The target is a type II haloacid dehalogenase from Cytophagales. Its site is a patch of helices and adjoining loops, where prolines and other nonpolar side chains lie among lysines and acidic residues.

The target sequence: MNKLKLILFDVNETLLDLSPMEQRMNQAFENENAFKLWFYLMLQYAWVENSIGTYSNLGEVGKATMSMLNKQLGKSVTEQKQQELLRMIRSLKPHPDVKPALAQLKEAGFRLVSFTNSAQQVAEEQMRNAGLDEYLEEIMSVDLVQKYKPAPETYLKAINHLNASPEETLFIAAHGWDVAGAANAGLQTGFIDRPGQALYPLAPTPTYQGKTLLELASQLTTL

The starting design, an 87-residue minibinder: MSLAQYIYLLFLRPWLEEQIAETEDPQERLFFEIALEMVEDLIEFYEEEGDNEEATYGGLTQEEYFRLILQYLAFTMRYRARRRRER

A model of the two together, with the target as the first chain:
């Protein structure tokens, strides 16, 4: 029997399309891989923060790692241009499947919550600007935990805050590391196979999988 | 996406606007409003790119996005049918 009552959603790339920011950043750094390198560098240093027992929010880490990337690539992108690029994260549009899927899941009676490594204020601005806040019961950031996903306590504290259990909760993401983290914390998982993303083969297989969120919503609501 | 599919979207738009205006069910209105937004986005995508099979929006080709719209409209019409039976 499916006991799911709560769905947690990752945000960046899972719900929001990062490609406009990718294009602008690659242009600014004159490197077709600049955005991907920065995004991995930002995640790497978020996880450094976990490992050394400190917490700077993702806005601070993102700013610091973009400065690091500038140096590592031998580029002279100004601090002002870097700040312009970083501001793009706040106004990204959702993928075309997201609003229809969220509407379908909400009508089916699921509790819908976003759960992101982004700072709380950024997450709230993102969901409002994308027009997704009206579908969500709550917009959650790891700021409330002061530790980054995929540390298991982040998922567990989030669902405890929501008065839910792991077995009642589905975590949906487009990132293999995030799906792996949620599975390790005991949540059920769903993977959206967004372009360029892959599951971590050594982690448990997600219960739900598809190319779009609407495909997962159909699996959850009609069977 | 073919020119015929694009023309279909252009006619679907006023039909959706009519459904939004006529329904008294706020949930049904929301579903049709989402569908209208999807249709307008795909129209814009085609107008910017033409019939370009390699172009994508949110990881979807124009053809895949067209199918997504049809899938969502089918869901919306099933919701409408269910609600009318419950009245």
């Amino acid at each position: 029997m499916n006991k799911l009552k709560l769905i947690l959603f990752d945000v960046n790339e899972t719900l929001l399309d990062l490609s406009p920011m990718e294009q602008r950043m690659n242009q600014a750094f004159e490197n077709e891989n600049a955005f991907k390198l920065w995004f991995y560098l930002m995640l790497q240093y978020a996880w450094v923060e976990n490992s050394i027992g400190t917490y700077s929010n993702l806005g601070e880490v993102g700013k610091a790692t973009m400065s690091m990337l500038n140096k590592q690539l031998g580029k002279s992108v100004t601090e002002q241009k870097q700040q312009e690029l970083l501001r793009m994260i706040r106004s990204l549009k959702p993928h075309p499947d997201v609003k229809p899927a969220l509407a379908q899941l909400k009508e089916a009676g699921f509790r819908l919550v976003s759960f992101t490594n982004s700072a709380q204020q950024v997450a709230e601005e993102q969901m409002r600007n994308a027009g997704l806040d009206e579908y969500l019961e709550e917009i959650m950031s790891v700021d409330l935990v002061q530790k980054y996903k995929p540390a298991p306590e982040t998922y567990l504290k989030a669902i405890n805050h929501l008065n839910a259990s792991p077995e009642e909760t589905l975590f949906i993401a487009a990132h293999g590391w995030d799906v792996a983290g949620a599975a390790n914390a005991g949540l059920q998982t769903g993977f959206i196979d967004r372009p360029g993303q892959a599951l971590y083969p050594l982690a448990p297989t997600p219960t739900y999988q598809g190319k779009t969120l609407l495909e997962l919503a159909s699996q959850l609501t009609t069977l | 996406m073919s020119l015929a599919q694009y023309i279909y979207l252009l006619f679907l738009r006023p039909w959706l606007e009519e459904q939004i205006a006529e329904t008294e069910d706020p949930q049904e209105r929301l579903f049709f409003e989402i569908a209208l937004e999807m249709v307008e986005d795909l129209i814009e995508f085609y107008e910017e790119e033409g019939d370009n099979e390699e172009a994508t929006y949110g990881g979807l080709t124009q053809e895949e996005y067209f199918r997504l719209i049809l899938q969502y409209l089918a869901f919306t019409m099933r919701y409408r049918a269910r609600r009318r039976r419950e009245r």

All structures and binding effects described here are model predictions, and experiments might show something different.

At the start, the binder's second and third helices and the loop between them covered target P96, P100, A103 and L214. Salt bridges joined binder E37, E64 and R82 to target K99, K211 and E107, respectively. Each trial was made from, and compared with, the best design so far, here called the parent sequence.

Trial 1 combined F31Y and Y72G. Binder F31, in helix 2, lay against target A103 and E107, while Y72, in helix 3, covered target P100. Predicted affinity after these substitutions was greatly reduced. Y31 kept the A103 contact and hydrogen-bonded to E107, but G72 made no lasting contact. Glycine probably uncovered the proline and loosened the helix, although the added hydroxyl at position 31 may also have cost something.

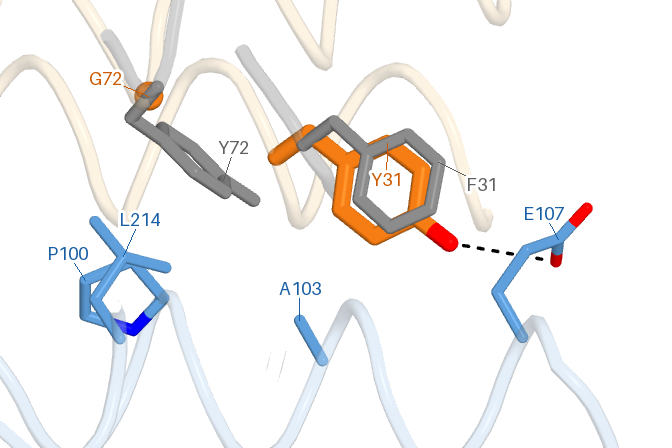
F31Y and Y72G near target P100, A103, E107 and L214, with old side chains in gray, new ones in orange and target residues in blue. Each close-up shows one of several predicted models, with close polar atoms joined by dashes; a bond that most other predictions lack is treated as absent in the text.

Trial 2 made I34Q and E64D. Binder I34, in helix 2, touched target K99, P100 and Y135, and E64, in helix 3, paired with target K211. Carrying both, the binder was predicted to bind far worse than the parent sequence. Q34 traded the packing for a hydrogen bond to Y135, and D64 lost the salt bridge. Aspartate has the same charge but one methylene less, so it presumably fell short of the lysine.

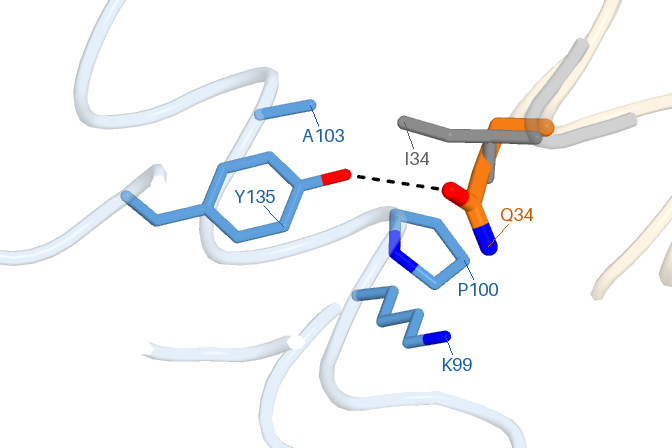
I34Q beside target K99, P100, A103 and Y135.

Trial 3 placed Y65W and Y72P in helix 3, where the two tyrosines rested on target P96 and P100, respectively. Introducing them lowered the computed affinity. W65 still met P96, and P72 touched target P100 and L214, but the binder's loop lost its hold on target H95 through G58 and on P96 through L60. Proline cannot donate a helical hydrogen bond and may have distorted the helix, or the larger tryptophan may have displaced the loop.

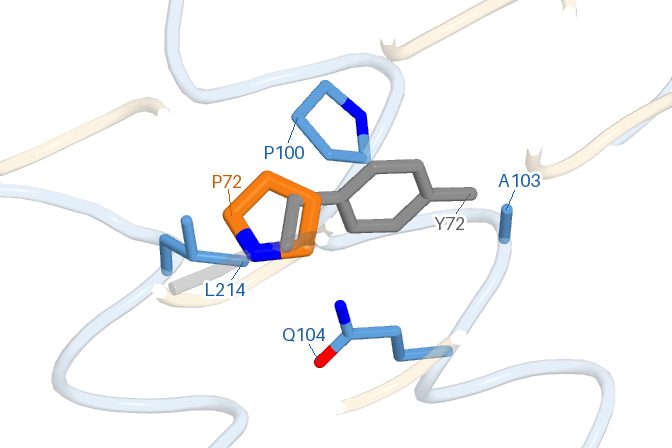
Y72P with target P100, A103, Q104 and L214.

Trial 4 tried Q71N and R82K, also in helix 3. Binder Q71 touched target L214 and hydrogen-bonded to S218, while R82 paired with target E107. The predicted consequence was weakened binding. Neither new residue held a contact, and binder I34 came away from target Y135. Both substitutions kept the general chemistry while shortening the side chain, which suggests a problem of reach.

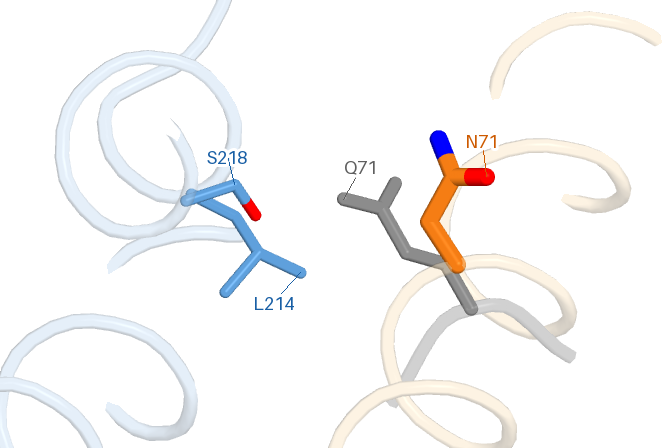
Q71N next to target L214 and S218.

Trial 5 introduced L68Y and Y72W. Binder L68, in helix 3, sat among target P96, D97 and L214, a turn away from Y72 on target P100. After these changes, the binder was expected to bind much more loosely. It could not be placed reliably on the target, so there were no new contacts to interpret. Two enlarged side chains may simply have overfilled the middle of the interface.

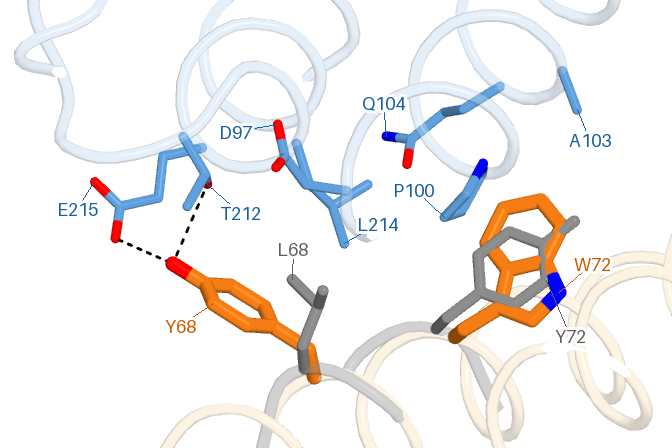
L68Y and Y72W amid target D97, P100, A103, Q104, T212, L214 and E215.

Trial 6 paired I34M with Y72I, changing two binder residues that met target P100 from different helices. Bearing these substitutions, the binder was modelled as binding far less strongly. Again no dependable binding geometry emerged. A flexible methionine and a short, branched isoleucine plausibly failed to reproduce the fit around that proline, though their effects could not be separated.

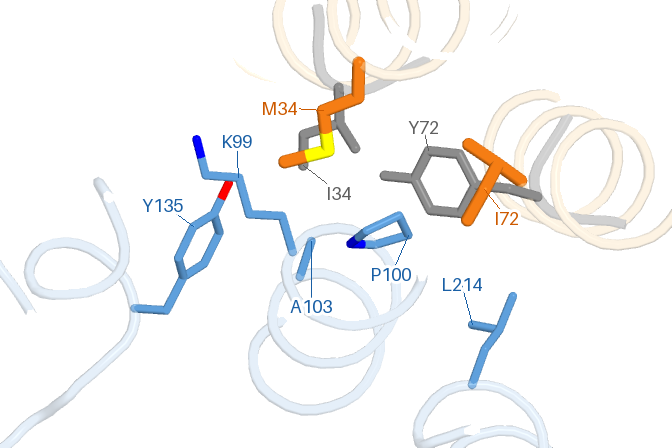
I34M and Y72I around target K99, P100, A103, Y135 and L214.

Trial 7 made D51N and Q71F. Binder D51 was a loop residue with no persistent partner on the target, and Q71 contacted target L214 and S218. Computed affinity improved, and this variant became the parent sequence. F71 packed against both L214 and S218, N51 remained unengaged, and binder I34 lost its contact with target Y135. The ring may have buried more nonpolar surface, but removing the loop's negative charge could also have contributed.

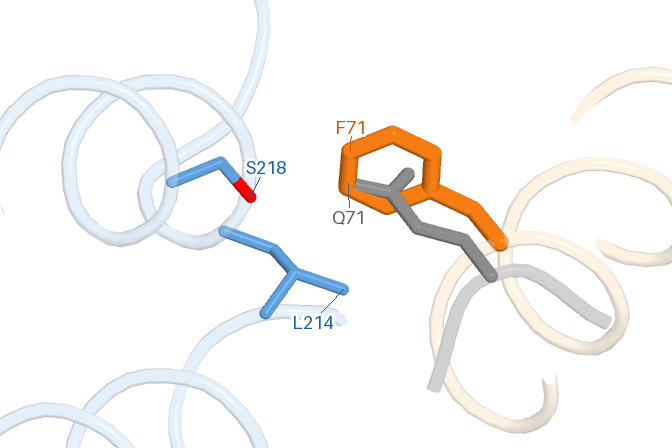
Q71F alongside target L214 and S218.

Trial 8 put E64F and R78Y into helix 3. Binder E64 formed the salt bridge to target K211, whereas R78 only grazed target L223. With this pair, the binder was predicted to bind much worse than the parent sequence. F64 settled against target T212 and Y78 against L223, but the salt bridge disappeared and binder L68 slipped off target P96. The new aromatic contacts apparently did not repay those losses.

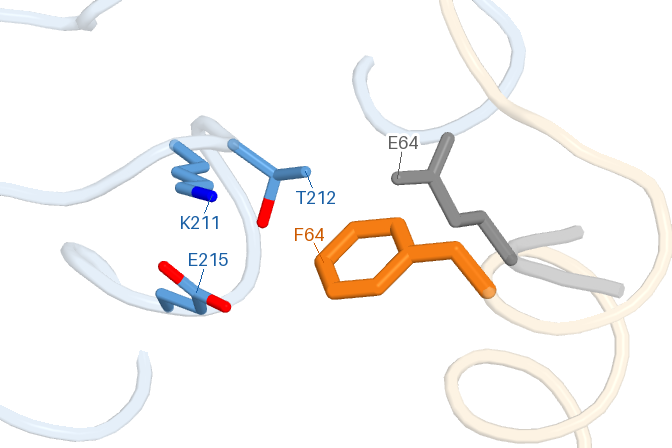
E64F near target K211, T212 and E215.

Trial 9 combined G58V and E64T. In the binder's loop, the backbone of G58 hydrogen-bonded to target D17 and H95, and E64 again started out paired with K211. Introducing the two sharply lowered predicted affinity and left the binder's position uncertain. Valine tolerates fewer backbone conformations than glycine and may have reshaped the loop, while threonine has neither the charge nor the length of glutamate.

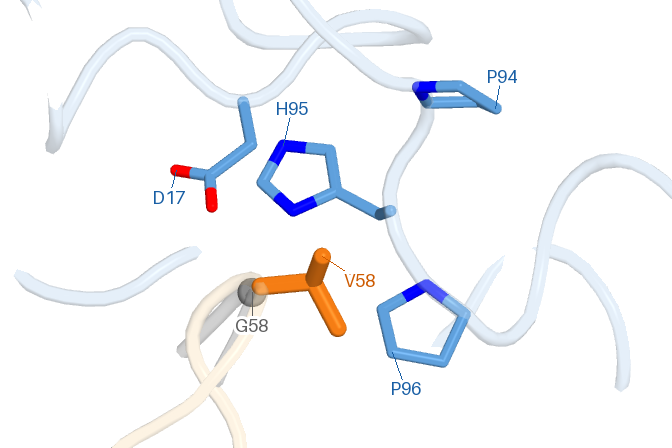
G58V, with the variant overlaid on the earlier design's pose, near target D17, P94, H95 and P96.

Trial 10 tested E37D with R78Y. Binder E37, in helix 2, paired with target K99, and R78 brushed target L223. The computed result was greatly weakened binding. Neither D37 nor Y78 maintained a contact. As at position 64, the shorter acid seemed unable to reach its lysine. However, R78Y was present in trial 8 as well, so the tyrosine could have shared responsibility both times.

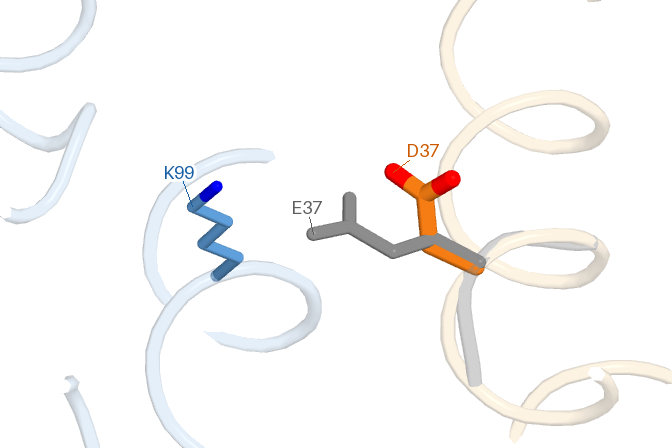
E37D and target K99.

Trial 11 brought together F31Y and Y72F. Binder F31 lay on target A103 and E107, and Y72 now touched target L214 as well as P100. After this exchange of a hydroxyl between the two rings, much looser binding was expected. Y31 again hydrogen-bonded to E107, and F72 kept P100 but lost L214. Binder Q27, G58 and F71 also lost contacts with target E107, H95 and S218, respectively. These scattered losses suggest that even small changes to the rings could shift how the binder sat.

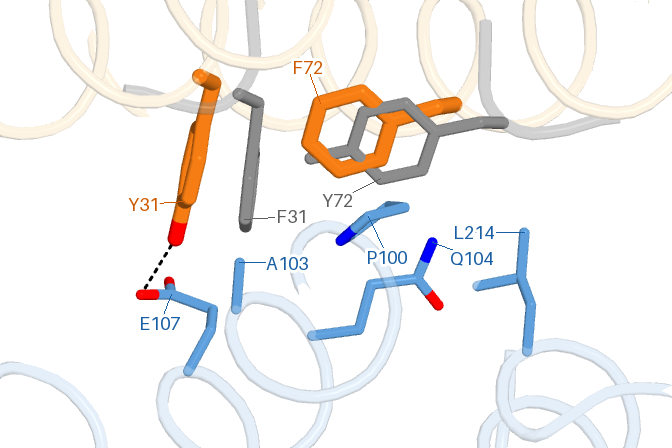
Y72F and F31Y with target P100, A103, Q104, E107 and L214.

Trial 12 made F71Q, restoring the original glutamine, together with F75V. In helix 3, F71 rested on target L214 and S218, and F75 on target Q104. Bearing both substitutions, the binder was predicted to bind more strongly, and both were carried forward. Q71 barely reached L214, but V75 contacted Q104 and target L223, and binder F31 gained Q104. The smaller valine may have let the helices settle more closely. Whatever the cause, phenylalanine at position 71 was dispensable in this setting.

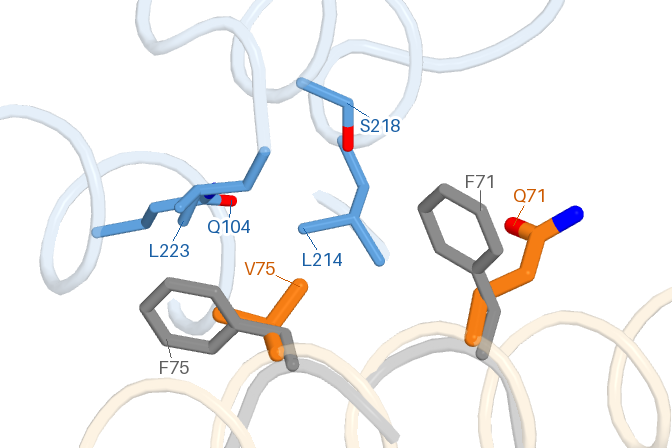
F75V and F71Q beside target Q104, L214, S218 and L223.

Trial 13 introduced R67E and T76I at two helix 3 positions that had no lasting contact with the target. Modelled affinity improved, making this the new parent sequence. Neither E67 nor I76 engaged the target, so the contacts did not explain the gain. An altered overall charge or better packing within the binder might have been responsible.

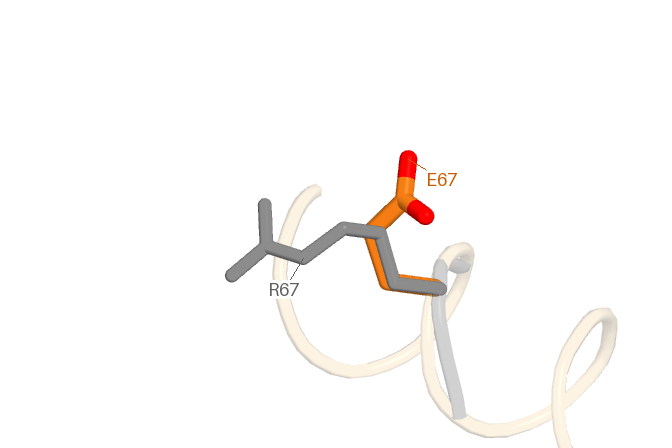
R67E on the binder, with no target residue near enough to be drawn.

Trial 14 tried L68I and R78D. Binder L68 touched target P96, D97 and L214, and R78 by now lay against target L223 and hydrogen-bonded to its backbone. Carrying these changes, the binder was computed to bind worse than the parent sequence. I68 exchanged its three partners for target T212, D78 made no stable contact, and binder V75 and Y79 both lost L223. Isoleucine branches closer to the backbone and probably fitted less well. L223 ends the target chain shown, so its terminal carboxylate might also have disfavored a nearby aspartate.

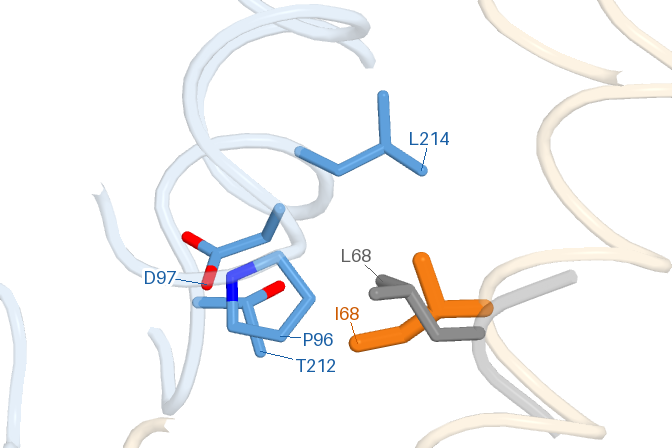
L68I among target P96, D97, T212 and L214.

Trial 15 combined F31Q and L68A. Binder F31 spanned target A103, Q104 and E107, while L68 bridged target P96, D97 and L214. Introducing the pair lowered predicted affinity by a large margin. Q31 only skimmed E107, and A68 hardly reached L214. Binder V75 and Y79 left target L223, and the salt bridge to E107 passed from binder R82 to R83. Removing nonpolar bulk from both helices likely cost packing and let helix 3 shift.

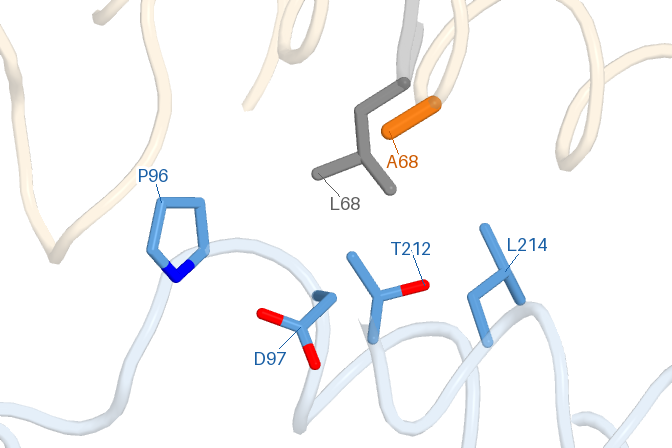
L68A with target P96, D97, T212 and L214.

The best design overall came from trial 13. It differed from the start by D51N, R67E, F75V and T76I, and was predicted to bind far better, with a confidently modelled interface.

Its sequence: MSLAQYIYLLFLRPWLEEQIAETEDPQERLFFEIALEMVEDLIEFYEEEGNNEEATYGGLTQEEYFELILQYLAVIMRYRARRRRER

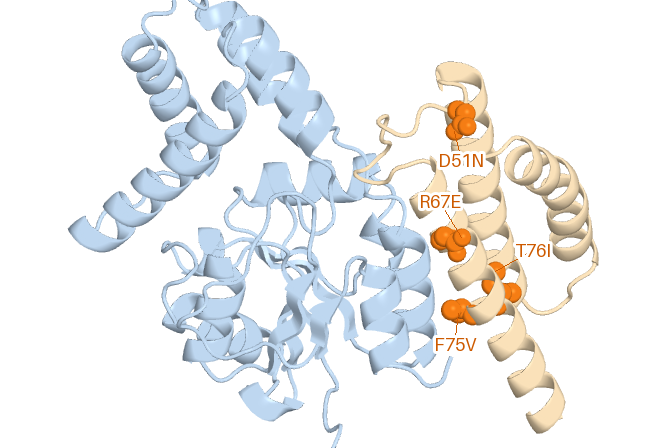
The whole final complex, with the target in pale blue, the binder in pale orange and the side chains that differ from the start as orange spheres.

For this target, the predictions favored a closely fitted nonpolar center: binder phenylalanine at 31 over target A103, isoleucine at 34 and tyrosine at 72 around target P100, and leucine at 68 between target P96 and L214. Binder M38, L60 and Y65 completed the cover over the prolines. Around that center, they favored long charged side chains, with glutamates at 37 and 64 for target K99 and K211, and arginines at 78 and 82 for target L223 and E107. They also favored glycine at 58, whose backbone met target D17 and H95.

A small nonpolar valine suited binder position 75, and position 71 appeared in improved designs as either phenylalanine or glutamine. The other retained changes lay outside the direct contacts. Because substitutions always came in pairs, these individual preferences remain inferences. On that evidence, the predictions argued against shortening the salt-bridging side chains, putting glycine or proline into helix 3, and changing the size, branching or polarity of binder residues 31, 34, 68 and 72.